# Mutating a nanobody against a Corynebacterium DUF4192 family protein

The target is a DUF4192 family protein from Corynebacterium, possibly a single domain of it: MTTELAKGYEHYLDRIARGEVTTTKFDQPALEQLAEYVAHTECRDLFFDRTPNKLEGQAWETIASQADSAHVRANAWCLAAFHTTEHKTIPHYIAMAQRAVPDHSLANMMSRIYEIATPYGFAHALARGGRSARELFEGRGFVLGLPTVTS

The starting nanobody, numbered sequentially rather than by an antibody scheme: QVQLQESGGGLVQAGGSLRLSCAASGQTSSIDVVGWFRQAPGKEREFVALIFLEFGVTYYADSVQGRFTISRDNAETTVYLQMNSLKPEDTAVYYCAAQLKGSRTKLLEFDYWGQGTQVTVSS

This is the structural model for those sequences.
Amino acid sequence: MTTELAKGYEHYLDRIARGEVTTTKFDQPALEQLAEYVAHTECRDLFFDRTPNKLEGQAWETIASQADSAHVRANAWCLAAFHTTEHKTIPHYIAMAQRAVPDHSLANMMSRIYEIATPYGFAHALARGGRSARELFEGRGFVLGLPTVTS
Amino acid sequence: QVQLQESGGGLVQAGGSLRLSCAASGQTSSIDVVGWFRQAPGKEREFVALIFLEFGVTYYADSVQGRFTISRDNAETTVYLQMNSLKPEDTAVYYCAAQLKGSRTKLLEFDYWGQGTQVTVSS
Repeated sequence: MTTELAKGYEHYLDRIARGEVTTTKFDQPALEQLAEYVAHTECRDLFFDRTPNKLEGQAWETIASQADSAHVRANAWCLAAFHTTEHKTIPHYIAMAQRAVPDHSLANMMSRIYEIATPYGFAHALARGGRSARELFEGRGFVLGLPTVTS
Repeated sequence: QVQLQESGGGLVQAGGSLRLSCAASGQTSSIDVVGWFRQAPGKEREFVALIFLEFGVTYYADSVQGRFTISRDNAETTVYLQMNSLKPEDTAVYYCAAQLKGSRTKLLEFDYWGQGTQVTVSS
């Protein structure tokens, strides 16, 4: 079940959020697995079902800076934008996502929400989207066609 | 082109509920955002709620947060506005509106509009 594997990496992100793990570099297998998960829309969206956290945002920024895939970089920049505790920096992260993938749909949506939202409203809308994705996921018996992680 | 049709309006007592529907037809696969707006007599049209169809993200005006819920059906051609705990201040003509994929306009600038459905909340 791919949701159980994603839950394992959510636990790792929880440790990061609590300051129990440095965010300057991940183990290569963990980085590759997170990159593979965030490349998939359903898994990406699950990672929004969280509370914004600066250290977790730095983890996503690190992934965004290092990943080879443009789509992985763009998705990770969007998660960094969600997690920033400084509302005024959100456009920077969105621009980085759009630079990686022009017309990136999630980044464009986030930019449009930013135009009208308060800081609370921005984060709340995205977290609700992540919660909705999880509920649909669990209701449908979600199966991700993720690549097998190599040893 | 896209055509939008609202339905479900009517008269309801304060504290009651209504569910509005917005049925889309035409080139519906090009729709990215559906929104609900309302306009009371003598007032400017105001934003109520919106939904981004791709991610399912919703956003609400402060005045309706917690009372109204925007959603869509499985076919994604009908969008609903569930209105609970209605107040006389919610009395207005309610419009649905759609914004197309690739639009670069401001989020609250919509390309297509329905004709409106009247909601009247008596005290």

Every structure and binding outcome here is a prediction from a modeled interface, not a measurement.

## 1. E54Y

Would the E54Y candidate outcompete the starting design for the target? No, it is predicted to lose. In the binder's CDR2 loop, Glu54 only grazes target Ser105. Tyrosine trades its charge for a bulky ring, but the candidate cannot be placed reliably on the target, so the cause stays open.

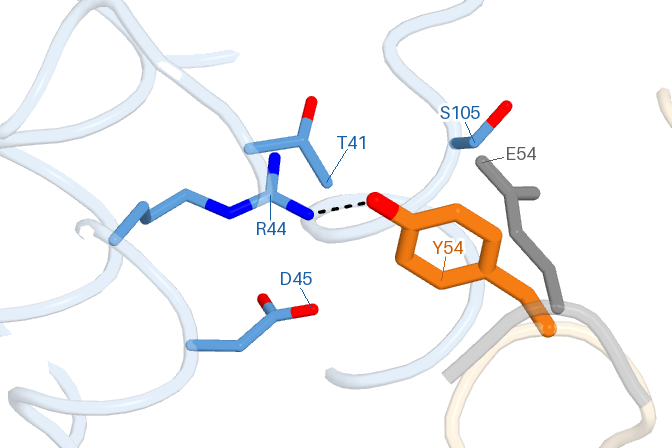
E54Y near target Arg44, Asp45 and Ser105, with the old side chain gray, the new one orange and target residues blue. Throughout, dashed lines are the polar contacts of just the one model drawn; the text counts only contacts that most of the models share.

## 2. F55M

Is F55M predicted to improve on the starting design? Yes, greatly, and this candidate becomes the working design. In CDR2, Met55 lies against the same target residues as Phe55: Asp45, Phe48, Met109 and Gly129. The contacts alone do not explain the gain, though a flexible chain may fit this patch more easily than a rigid phenyl ring.

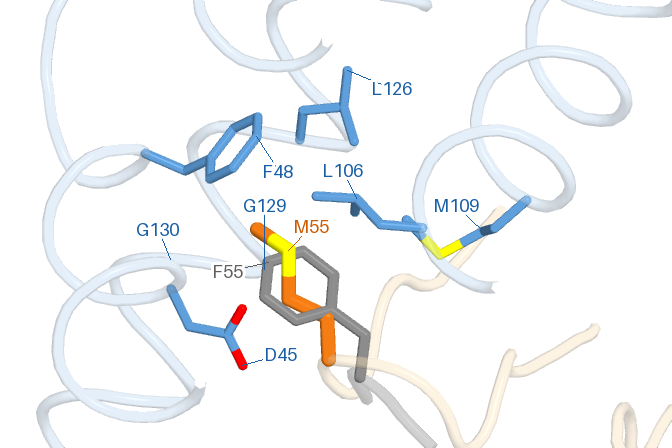
F55M beside target Asp45, Phe48, Met109 and Gly129.

## 3. M55H

Does M55H make the nanobody a weaker binder? No, it is predicted to be much stronger, and the mutation is kept. His55 stays on target Met109 but leaves Asp45, Phe48 and Gly129 for Ser105 and Leu106, where a compact polar ring may suit the partly polar surface. Binder Thr58 also gains backbone and side-chain hydrogen bonds to target Arg128, while binder Val57 loses touch with target Ile113.

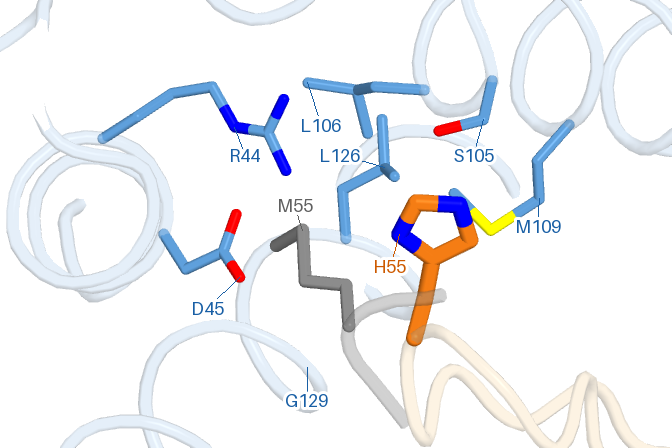
M55H beside target Ser105, Leu106 and Met109.

## 4. D32W and H55M

What do D32W and H55M together do to predicted affinity? They lower it sharply. In CDR1, Asp32 forms a salt bridge with target Arg112, whereas Trp32 merely rests against Asn108, Met109 and Arg112. Met55 returns to target Asp45, Phe48 and Gly129, and the binder's Thr58 side chain loses its bond to Arg128. Binder Glu54 gains a salt bridge to target Arg44 and contact with Met109, apparently too little to compensate. Either mutation could contribute to the loss.

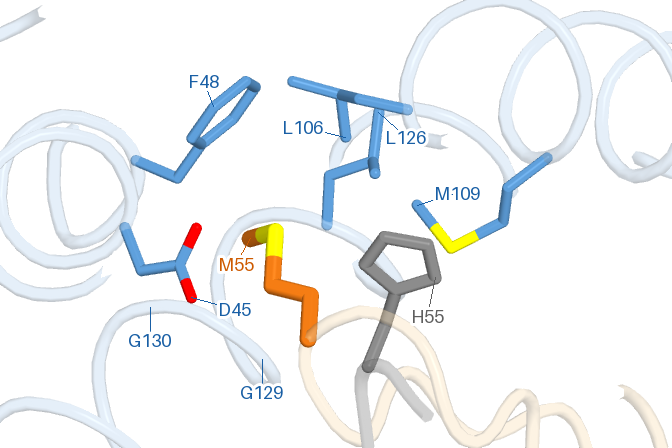
H55M beside target Asp45, Phe48 and Gly129.

## 5. F52L and L108Y

Would a candidate with F52L and L108Y outcompete the working design? No, it is expected to lose badly. Phe52 in CDR2 covers target Met109 and Ile113, and Leu108 in CDR3 meets target Ile116. Resizing these side chains may spoil a hydrophobic fit, but the candidate has no dependable bound model to confirm it.

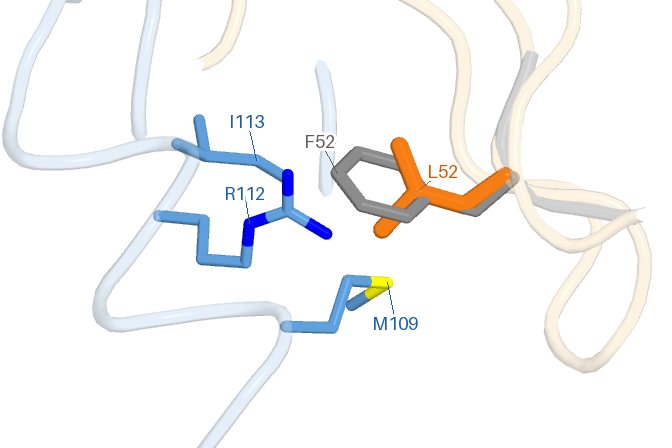
F52L overlaid on the earlier design's pose, near target Met109, Arg112 and Ile113.

## 6. L108Y

Is L108Y alone predicted to be an improvement? No, it is a step backward. Binder Tyr108 touches target Ile116 just as leucine does, so the contacts offer no explanation. The drop is smaller than in the previous candidate, suggesting that F52L adds a cost there.

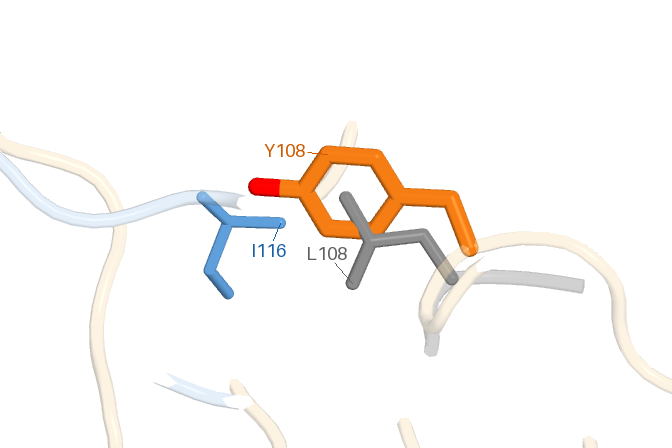
L108Y beside target Ile116.

## 7. Q99D

Does Q99D weaken binding? Yes, the predicted loss is large. In CDR3, Gln99 hydrogen-bonds to target Arg112. Asp99 makes a salt bridge instead, and binder Phe47 gains contact with target Ile116, so the contacts look favorable. However, Arg112 already pairs with binder Asp32, and another carboxylate may not repay the cost of shedding its water.

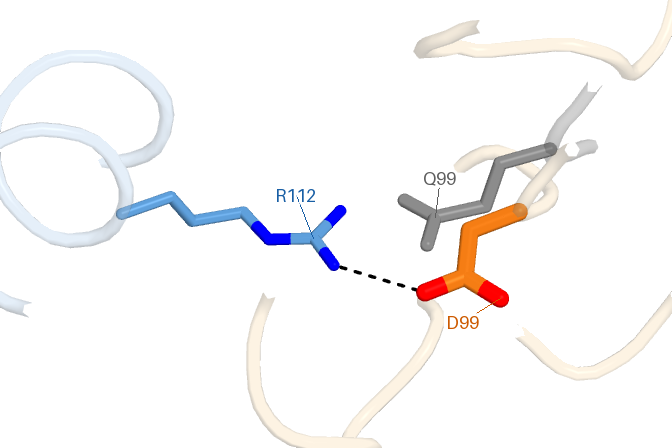
Q99D beside target Arg112.

## 8. H55Y

What does H55Y do to computed affinity? It lowers it steeply. Binder His55 nestles against target Ser105, Leu106 and Met109, while the tyrosine candidate finds no convincing placement. Its longer ring system may not fit there, although that remains a guess.

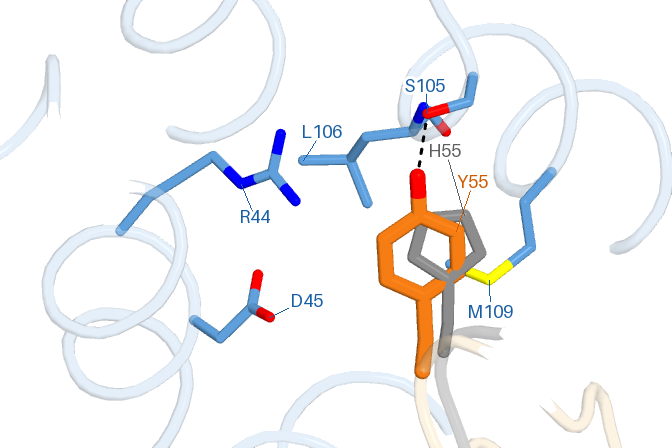
H55Y near target Ser105, Leu106 and Met109.

## 9. H55F and D111E

Would H55F with D111E outcompete the working design? No, the pair is predicted to lose. Phe55 keeps histidine's target neighbors, but hydrogen bonds disappear between binder Glu54 and target Ser105, and between the binder's Thr58 side chain and target Arg128. Position 111 in CDR3 makes no lasting target contact before or after. Suspicion therefore falls on the nonpolar ring, though this candidate does not separate the mutations.

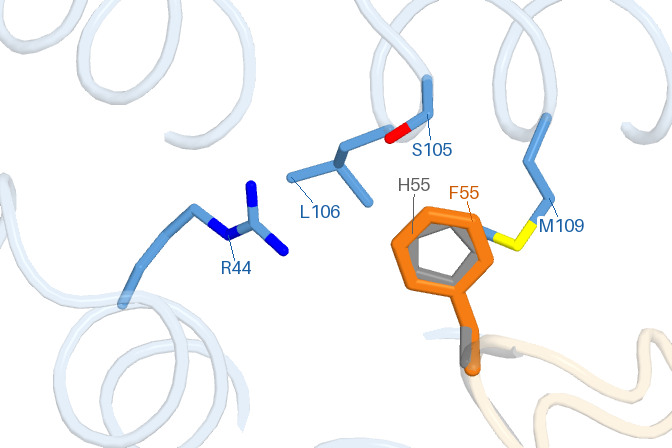
H55F beside target Ser105, Leu106 and Met109.

## 10. V57A

Is V57A predicted to improve on the working design? No, it is a long step backward. In CDR2, Val57 touches target Met109 and Ala125, while alanine reaches only Met109. Binder Glu54 and Thr58 lose their hydrogen bonds to target Ser105 and Arg128, although binder Arg72 gains one to target Ser132. Bulk at position 57 may help seat the whole loop.

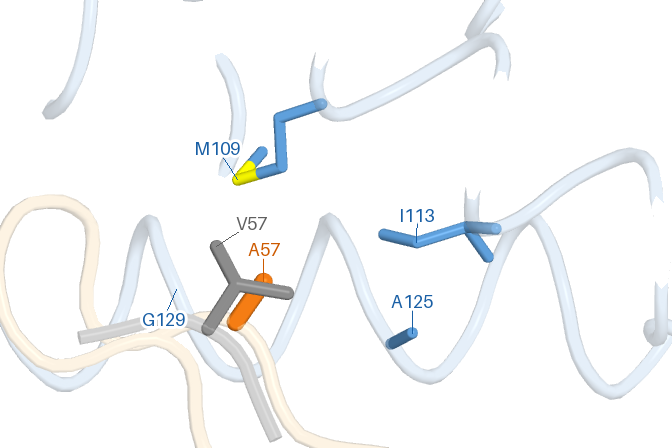
V57A near target Met109 and Ala125.

## 11. H55S

Does H55S make a weaker binder? Yes, it is predicted to be far weaker. Serine gives up histidine's packing against target Ser105 and Leu106 and only brushes Met109. Binder Glu54 and Thr58 again lose their hydrogen bonds to the target. Polarity without enough bulk seems insufficient here.

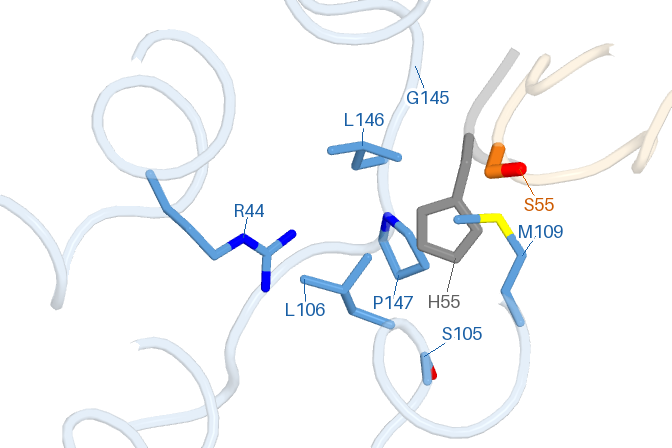
H55S near target Ser105, Leu106 and Met109.

## 12. D32Y and Y59N

What do D32Y and Y59N do to expected affinity? They reduce it greatly. D32Y removes the charge that pairs with target Arg112, and Y59N removes the CDR2 ring that lies on target Ile116, Ala117 and Gly121. Either loss could matter, and no trustworthy complex emerges to show the new contacts.

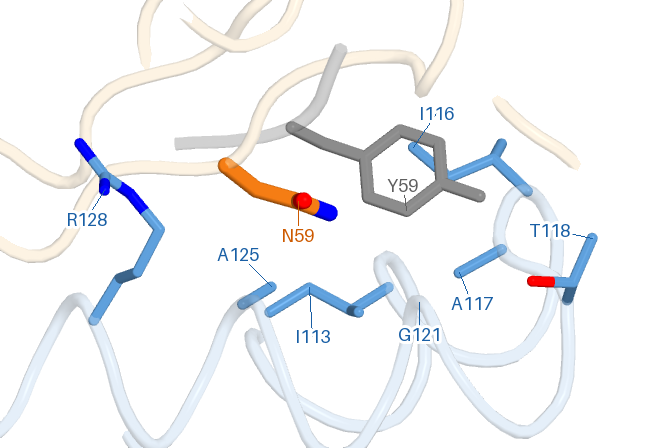
Y59N near target Ile116, Ala117 and Gly121.

## 13. H55W

Would the H55W candidate outcompete the working design? No, it is predicted to lose by a wide margin. Trp55 leaves target Ser105, keeps Leu106 and Met109, reaches Phe48 and Gly129, and hydrogen-bonds to Asp45. Meanwhile, target Arg128 loses its hydrogen bonds with binder Thr58 and its contact with binder Tyr60. The large ring may win local contacts at the price of shifting the loop.

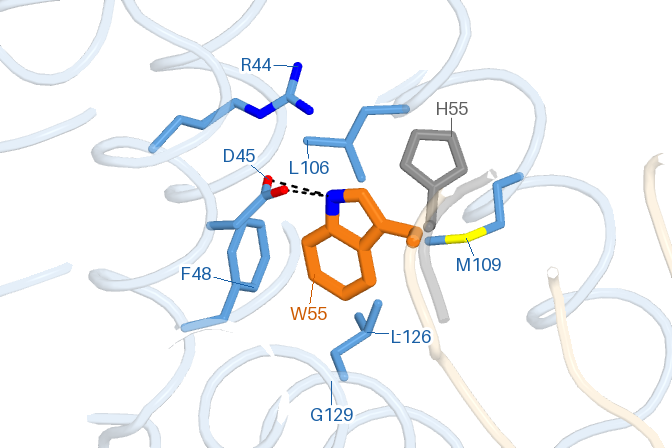
H55W beside target Asp45, Phe48, Leu106 and Met109.

## 14. V57Y and L107M

Is V57Y with L107M predicted to be an improvement? Yes, and both mutations join the working design. Tyr57 keeps target Met109, trades Ala125 for Asp45, Leu126 and Gly129, and hydrogen-bonds to Asp45, a natural partner for its hydroxyl. In CDR3, Met107 retains leucine's contacts with target Arg112 and Ile116, adding packing and a backbone hydrogen bond with Glu115. Binder His55 now also hydrogen-bonds to the backbone and side chain of target Ser105. Neither mutation can be credited alone.

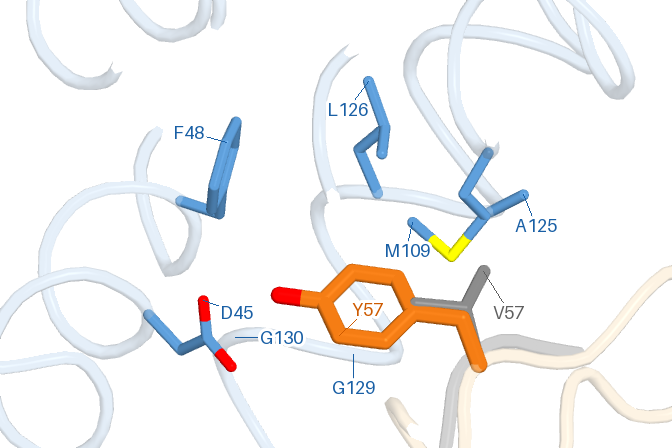
V57Y beside target Asp45, Met109, Leu126 and Gly129.

## 15. Y57R and Y59W

Do Y57R and Y59W weaken binding? Yes, the predicted weakening is severe. Arginine puts a charge where binder Tyr57 meets target Asp45 but also the hydrophobic Met109 and Leu126. Tryptophan enlarges the ring facing target Ile116, Ala117 and Gly121. Either may fit poorly, but the modeled placement is too uncertain to tell.

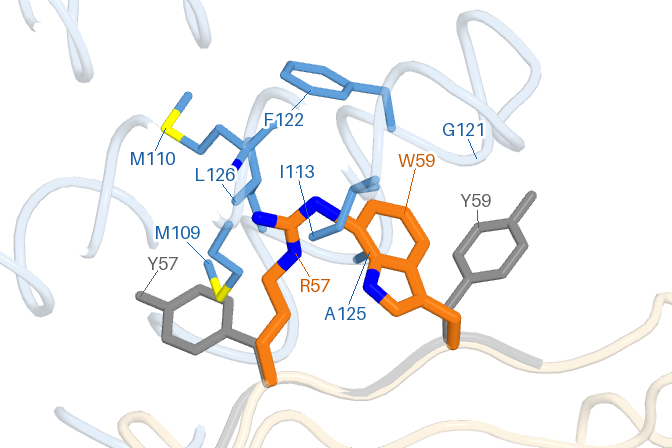
Y57R and Y59W overlaid on the earlier design's pose, near target Met109, Gly121 and Leu126.

## 16. H55F and Y57V

What do H55F and Y57V do to predicted affinity? Restoring these starting residues lowers it sharply. Phe55 gives up the hydrogen bonds to target Ser105 and moves toward Asp45, Phe48 and Gly129. Val57 cannot hydrogen-bond to Asp45 and settles on target Met109, Ile113 and Ala125. Binder Thr58 and Tyr60 also release target Arg128, suggesting that the CDR2 contacts depend on one another.

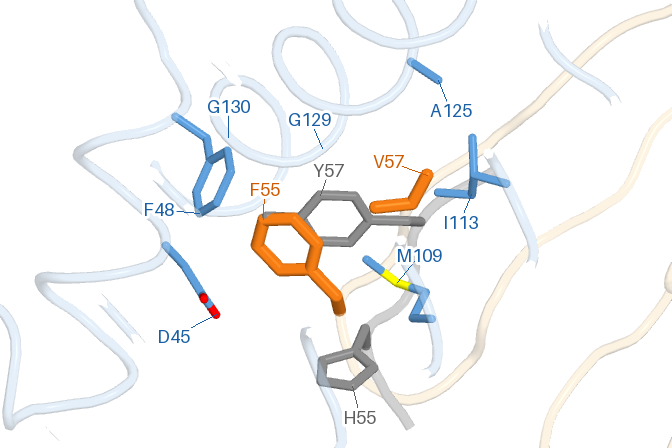
H55F and Y57V beside target Asp45, Phe48, Met109 and Ala125.

## What this target wants from a binder

The best design is candidate 14, which carries F55H, V57Y and L107M and is predicted to bind far better than the starting nanobody.

Its sequence: QVQLQESGGGLVQAGGSLRLSCAASGQTSSIDVVGWFRQAPGKEREFVALIFLEHGYTYYADSVQGRFTISRDNAETTVYLQMNSLKPEDTAVYYCAAQLKGSRTKMLEFDYWGQGTQVTVSS

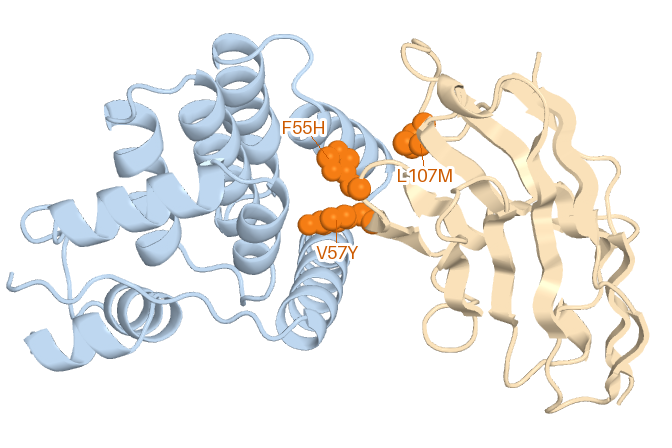
The final complex, with the target pale blue, the binder pale orange and the F55H, V57Y and L107M side chains as orange spheres.

The predictions favor an interface carried largely by CDR2, gathered around target Met109. Binder position 55 does best with histidine, a compact polar ring that can both pack and hydrogen-bond at target Ser105, alongside binder Glu54. Position 57 appears to need bulk, and tyrosine reaching target Asp45 is favored in combination with binder Met107 at target Glu115.

They also favor keeping the binder's hydrophobic Phe52, Tyr59 and Leu108 over the target surface around Ile113 and Ile116. Target Arg112 is best served by the binder's acidic Asp32 and neutral Gln99.

The predictions disfavor serine or larger aromatic rings at binder position 55, alanine at 57, tyrosine at 54 or 108, and aspartate at 99. They also argue for protecting the hydrogen bonds from binder Thr58 to target Arg128: every candidate that loses any of them fares worse, whatever contacts it gains.